# Nanobody substitutions against 2-hydroxy-3-oxopropionate reductase

The target was 2-hydroxy-3-oxopropionate reductase from Moorella humiferrea.

Target sequence: MKFGFIGLGKMGGGLARNLIRSGYEVKLYDLNPAAIEASLKVGGKKADSAAEAASDVDALFTSLPLPQDLKNLLLGENGLYNVMKVGSTLIDVSTIVTLPRFVGHRVKSV

Starting nanobody, numbered sequentially along the chain: QVQLVESGGGLVQVGGSLRLSCVVSGSISSKYYMGWYRQAPGKRREMVADIDADDDTNYAGSVKGRFTISRDNAKKTSYLQMNNVKPEDTGVYYCRLANQDTYWGQGTQVTVSS

Co-folded model of the target and the binder:
Amino acid sequence: MKFGFIGLGKMGGGLARNLIRSGYEVKLYDLNPAAIEASLKVGGKKADSAAEAASDVDALFTSLPLPQDLKNLLLGENGLYNVMKVGSTLIDVSTIVTLPRFVGHRVKSV
Amino acid sequence: QVQLVESGGGLVQVGGSLRLSCVVSGSISSKYYMGWYRQAPGKRREMVADIDADDDTNYAGSVKGRFTISRDNAKKTSYLQMNNVKPEDTGVYYCRLANQDTYWGQGTQVTVSS
Repeated sequence: MKFGFIGLGKMGGGLARNLIRSGYEVKLYDLNPAAIEASLKVGGKKADSAAEAASDVDALFTSLPLPQDLKNLLLGENGLYNVMKVGSTLIDVSTIVTLPRFVGHRVKSV
Repeated sequence: QVQLVESGGGLVQVGGSLRLSCVVSGSISSKYYMGWYRQAPGKRREMVADIDADDDTNYAGSVKGRFTISRDNAKKTSYLQMNNVKPEDTGVYYCRLANQDTYWGQGTQVTVSS
């Protein structure tokens, strides 16, 4: 399985490294390039854009500071809704594990 | 093209030792992740030990103090020293190399017998 991960702060970075160390291929993107360095050290794959991180993946993980950041990322001018392959899943971990709002969510091209 | 070849697997008695090797061929950067994983029948593949791009090591709790990962960059080889092996260490052992791309070896069987 291939994953994308956008938002590599404290929470996102830790989860991303767990996925990478479990043996999954994970494409990493953050607006701050320094935020992905720790995850690159354990074998994460650098993406040069959010679109690249979201391309050709089975699931996209997001860990962003604000709900509007997620809305803009997905539905904004160059939003990822149109990039993600049909049948892929969006997993937003910015909501706590007790709120599975986006866990297992599917994104399809319309 | 990068290829990984594991060797050193086989039959080992409980409490014994075995050393696995993973030889890397092809062109790779000087900084890369190398991990050893194992898969027992009916189980998920799990990380056993790894060494990151900065040479920091990490171990699964079940092997800590018994297994040691090392790397020889001149020989492009990673080693997994398995000491005081237990029946639960039985499985197929895979090496994984990752920097921008991910590569897996074919696996080598380790069988711990009483």

Every structure and binding outcome described here was computed rather than measured.

## 1. Y33W

The nanobody's Tyr33, in CDR1, lay against target Val42 and Gly43. With Y33W, predicted binding fell sharply. No reliable pose emerged, perhaps because the larger indole could not fit so close to the target backbone. The starting design remained the parent.

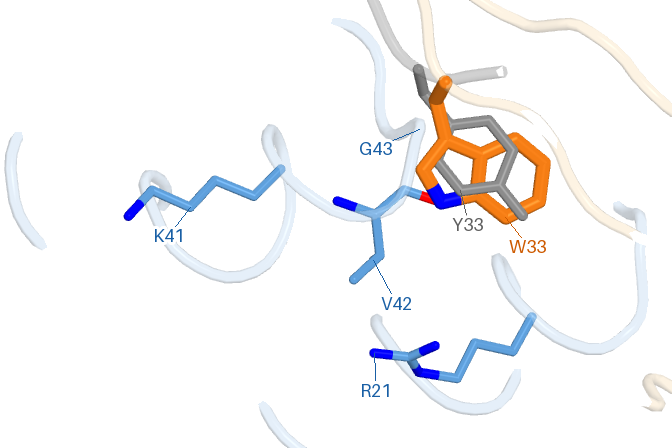
Y33W near target Arg21, Lys41, Val42 and Gly43, with the old side chain gray, the new one orange and target residues blue. In every panel, a dashed line is a polar contact in that particular model; only those that persist from model to model count as bonds in the text.

## 2. D52E/Q100M

Asp52 in CDR2 rested on target Lys41 and Val42, while Gln100 in CDR3 lay along target Lys45 and hydrogen-bonded to the Lys46 backbone. The D52E/Q100M variant was predicted to bind far worse. It could not be placed with confidence. A longer acid may have crowded the interface, and methionine cannot replace the amide's hydrogen bond, but the two effects were inseparable.

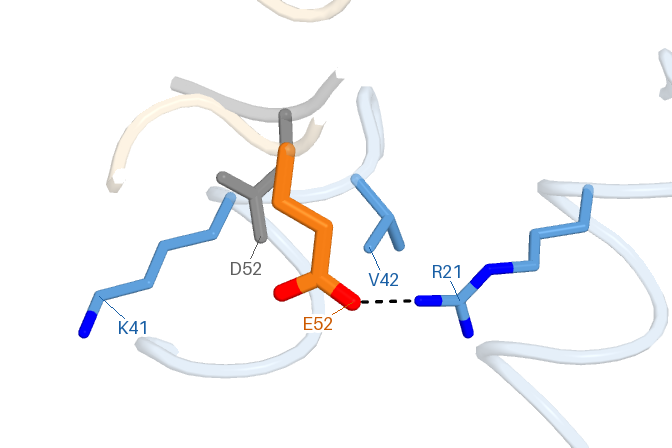
D52E with target Arg21, Lys41 and Val42.

## 3. Y33G/R96P

This step paired Tyr33, over target Val42 and Gly43, with CDR3's Arg96, which hydrogen-bonded to the backbone of target Ile20 and Tyr24 and leaned on Gly23. Carrying Y33G/R96P, the binder was severely impaired in modelled binding. It had no dependable pose. Glycine removes the ring and proline the hydrogen-bond donors, and either loss might have sufficed.

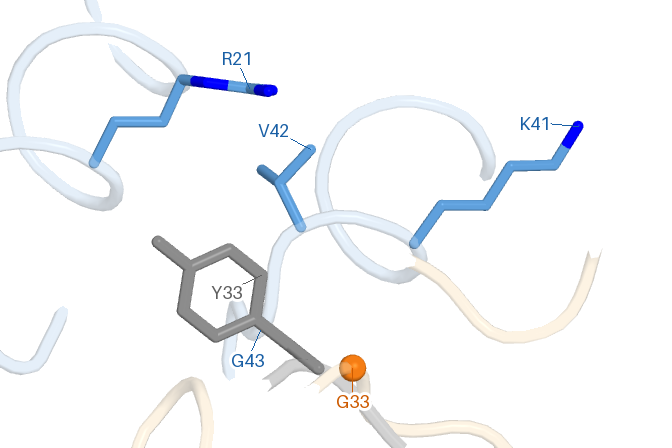
Y33G, overlaid on the parent's pose, with target Arg21, Lys41, Val42 and Gly43.

## 4. N58K

Asn58 in CDR2 sat against target Arg21. N58K left predicted binding about where it was, and the parent was retained. The lysine still touched Arg21, despite bringing a like charge close. Its flexibility, or the nanobody's nearby Asp50, may have softened the repulsion.

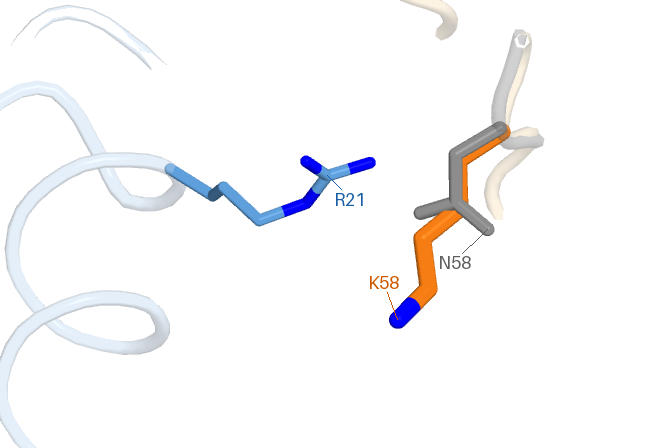
N58K beside target Arg21.

## 5. D50S/N58S

Both CDR2 residues met target Arg21, Asp50 through a salt bridge and Asn58 through packing. The D50S/N58S variant was expected to bind much more weakly. No convincing complex formed. Since position 58 had tolerated lysine, I would suspect the missing salt bridge, although neither serine was tested alone.

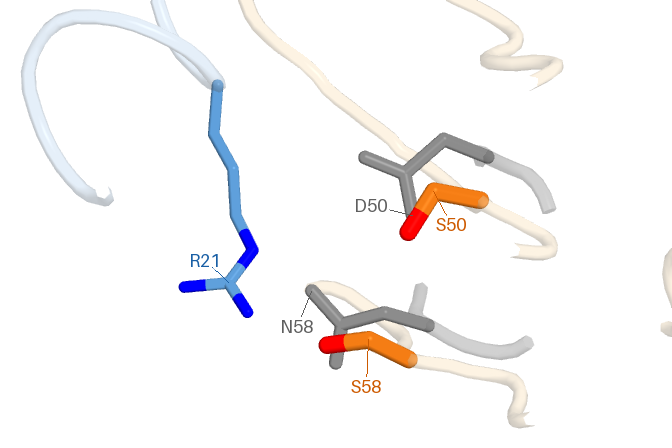
D50S/N58S around target Arg21.

## 6. A53P

Ala53 in CDR2 touched target Lys41 and shared a main-chain hydrogen bond with it. With A53P, the binder was weaker than the parent in the prediction. Proline kept the packing but lost the bond, plausibly because it has no amide hydrogen. The nanobody's Asp54 also stopped packing on Lys41, and its Arg96 on target Gly23.

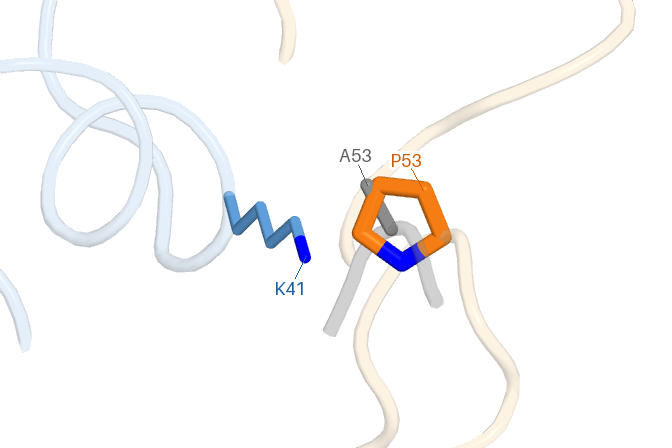
A53P beside target Lys41.

## 7. Q100E

Q100E put a charge on the CDR3 residue that lay along target Lys45 and bonded to the Lys46 backbone. Predicted binding went down. Glutamate only grazed Lys45, forming no salt bridge, and the hydrogen bond disappeared. The amide had probably been a donor, a role a carboxylate cannot fill.

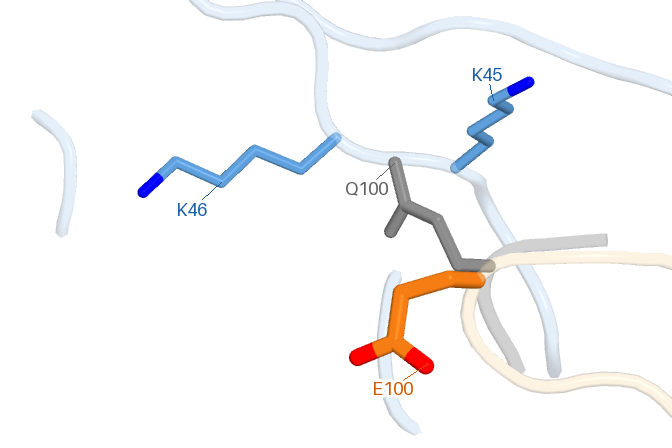
Q100E with target Lys45 and Lys46.

## 8. Y33D

Y33D replaced the nanobody's ring over target Val42 and Gly43 with a short acid. The variant was predicted to bind far less well. Its placement was uncertain. Aspartate offers a valine little nonpolar surface, and burying its charge there would likely be costly.

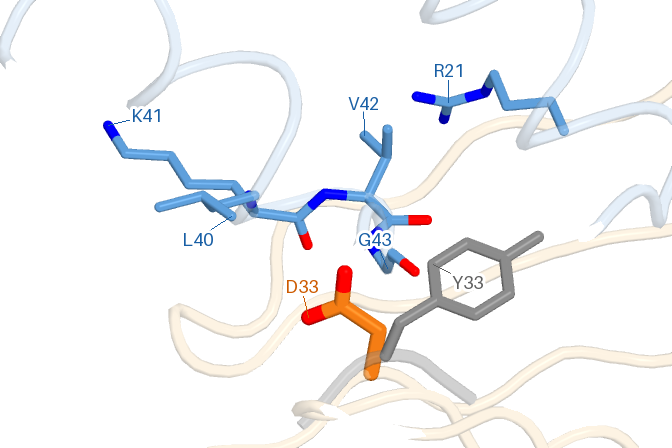
Y33D, superimposed on the parent's pose, with target Arg21 and Leu40 through Gly43.

## 9. Q100G

Q100G removed the CDR3 side chain that reached target Lys45 and the Lys46 backbone. Modelled binding improved, and this variant became the parent. Gly100 gave up those contacts for a main-chain hydrogen bond with target Gly43. Glycine's conformational freedom probably let the loop settle against the target in a way that glutamine and glutamate did not.

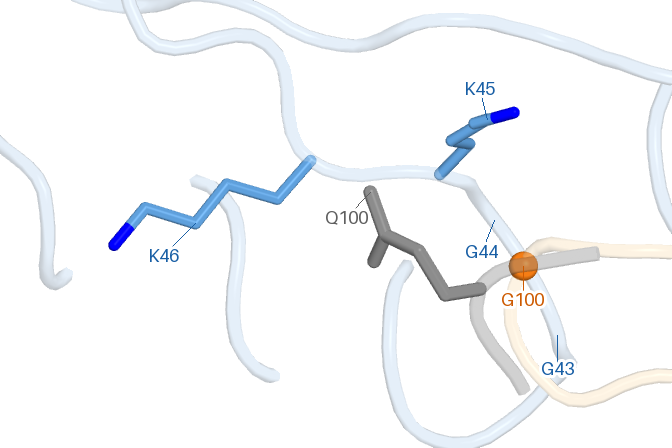
Q100G with target Gly43 through Lys46.

## 10. Y33L

In the new parent, the nanobody's Tyr33 packed only on target Val42. Y33L moved predicted binding upward and was carried forward.

Leu33 touched both Val42 and target Arg21, and the surrounding contacts shifted. The nanobody's Lys31 gained a salt bridge to target Glu37 and packing on Leu40, and framework Tyr37 gained packing on target Gly23. In CDR2, Ala53 lost its hold on target Lys41, hydrogen bond included, and Asn58 left Arg21. A medium-sized hydrophobe apparently let CDR1 seat better, consistent with tryptophan being too bulky and aspartate too polar.

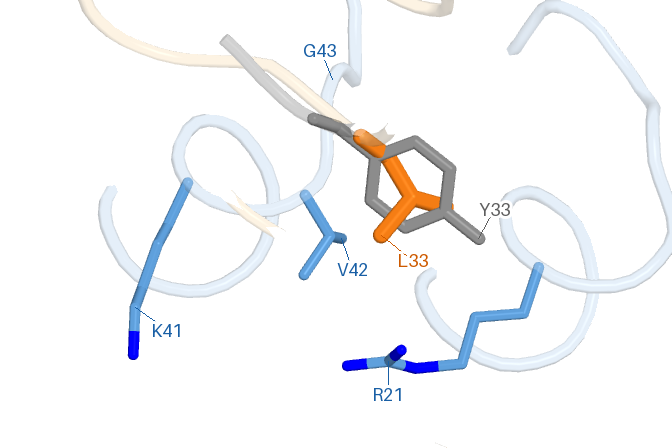
Y33L with target Arg21, Lys41, Val42 and Gly43.

## 11. K31Q

Lys31 in CDR1 now paired with target Glu37 and lay across Leu40 and Lys41. The K31Q variant bound worse in the prediction. Glutamine made no lasting contact, and the nanobody's Leu33 slipped off target Arg21. Lysine's charge and reach seem to have tethered the loop to this helix.

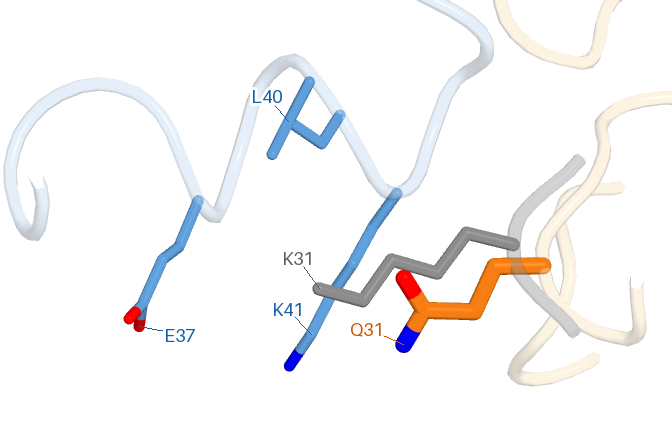
K31Q with target Glu37, Leu40 and Lys41.

## 12. Y32F/T102Y

Tyr32 in CDR1 only brushed target Lys41, Val42 and Gly43, while Thr102 in CDR3 made a backbone hydrogen bond to target Glu25. Carrying Y32F/T102Y, the binder had stronger computed binding and became the parent.

Phe32 remained marginal. Tyr102 packed on target Glu25, Val26, Gly44 and Lys45 and hydrogen-bonded to the backbone of Val26 and Lys45. Framework Tyr37 added packing on target Arg21 and Ser22, and the nanobody's Asp101 no longer sat near the like-charged Glu25. These contacts point toward Tyr102, but neither substitution was made alone, so the credit cannot be divided.

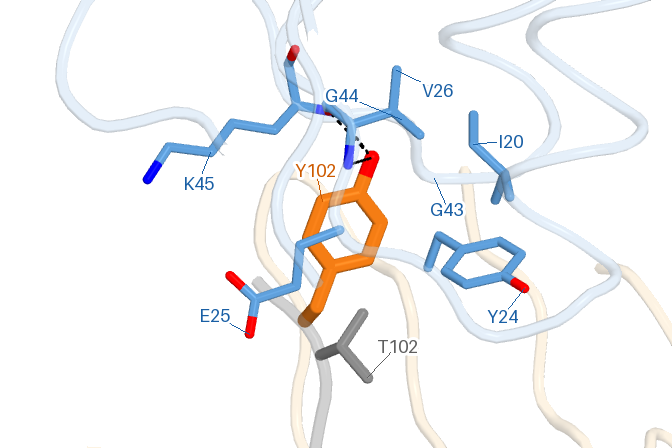
T102Y with target Ile20, Tyr24 through Val26, and Gly43 through Lys45.

## 13. D54Y

Asp54 in CDR2 formed a salt bridge with target Lys41. D54Y brought a steep drop in predicted binding. No trustworthy pose remained. The charge pair probably anchored this loop, though tyrosine's bulk may also have interfered.

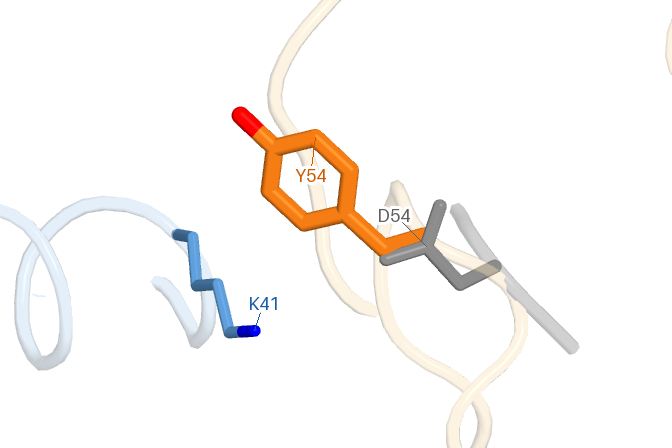
D54Y beside target Lys41.

## 14. R96N/A98L

In CDR3, Arg96 bonded to the backbone of target Ile20 and Tyr24 and packed on Gly23, while Ala98 rested on target Gly43. The R96N/A98L variant was modelled as a much poorer binder. It did not dock convincingly. Asparagine may be too short to reach those backbone groups, and leucine too large for alanine's place; either could explain the result.

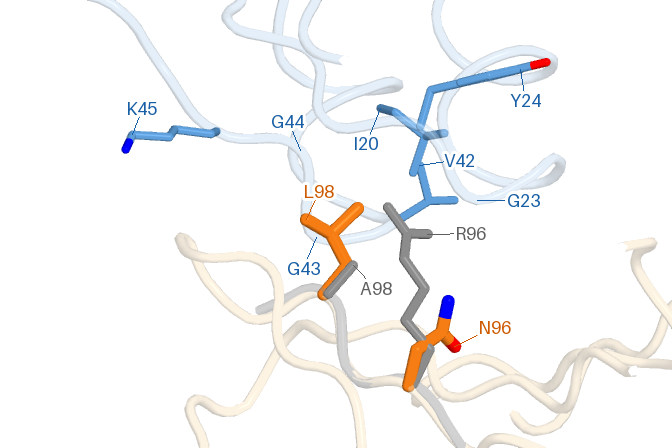
R96N/A98L, laid onto the parent's pose, with target Ile20, Gly23, Tyr24 and Val42 through Lys45.

## 15. Y102F

Y102F removed only the hydroxyl from the CDR3 tyrosine that packed on target Glu25, Val26, Gly44 and Lys45 and bonded to the Val26 and Lys45 backbone. Predicted binding was greatly impaired. Phe102 made neither hydrogen bond and touched only target Tyr24 and Glu25, while framework Tyr37 lost its packing on target Arg21. The hydroxyl appears to have held the ring between the target's strand and loop.

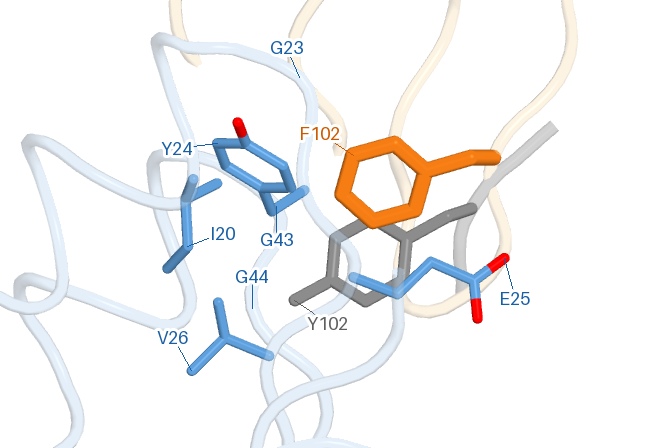
Y102F with target Ile20, Gly23 through Val26, Gly43 and Gly44.

## 16. D50L/G100K

Asp50 in CDR2 held the salt bridge to target Arg21, and Gly100 in CDR3 the main-chain bond to target Gly43. With D50L/G100K, expected binding declined sharply. The pose was unresolved. Leucine cannot pair with arginine's charge, and lysine may have restricted the loop or repelled target Lys45, but their contributions could not be separated.

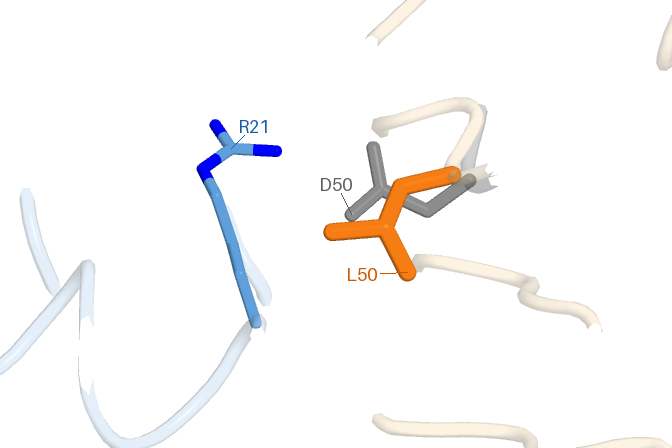
D50L, overlaid on the parent's pose, with target Arg21.

## What this target wants from a binder

The best design came from step 12 and carried Y32F/Y33L/Q100G/T102Y. It had a confidently modelled interface and was predicted to bind far better than the starting nanobody.

Final sequence: QVQLVESGGGLVQVGGSLRLSCVVSGSISSKFLMGWYRQAPGKRREMVADIDADDDTNYAGSVKGRFTISRDNAKKTSYLQMNNVKPEDTGVYYCRLANGDYYWGQGTQVTVSS

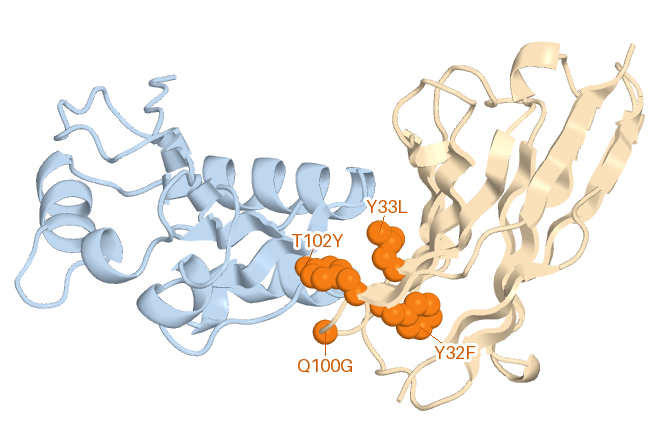
The final complex, with the target pale blue, the nanobody pale orange and side chains that differ from the start as orange spheres.

The predictions favored complementary charges along the target's two helices: binder Lys31 for Glu37, Asp54 for Lys41 and Asp50 for Arg21, the last tested only in double substitutions. Among these pairs, binder position 33 did best with a medium hydrophobe, leucine, against target Arg21 and Val42.

Much of the remaining interface used the target's exposed backbone. Binder Arg96 reached that of Ile20 and Tyr24, and framework Tyr37 that of Arg21, with Trp104 resting on target Gly23. At target Gly43, the models favored a close approach by CDR3, with a small Ala98, a flexible Gly100 and main-chain bonds from Asn99 and Gly100. Binder Asp101 paired with target Lys45, and position 102 called for tyrosine, whose hydroxyl could link the backbone of target Val26 and Lys45.

The predictions argued against tryptophan or aspartate at binder position 33, proline at 53, glutamate at 100, phenylalanine at 102, and giving up the charges at 31 or 54. Both pairs of substitutions that replaced Arg96 also fared badly, so I would keep a long hydrogen-bond donor there.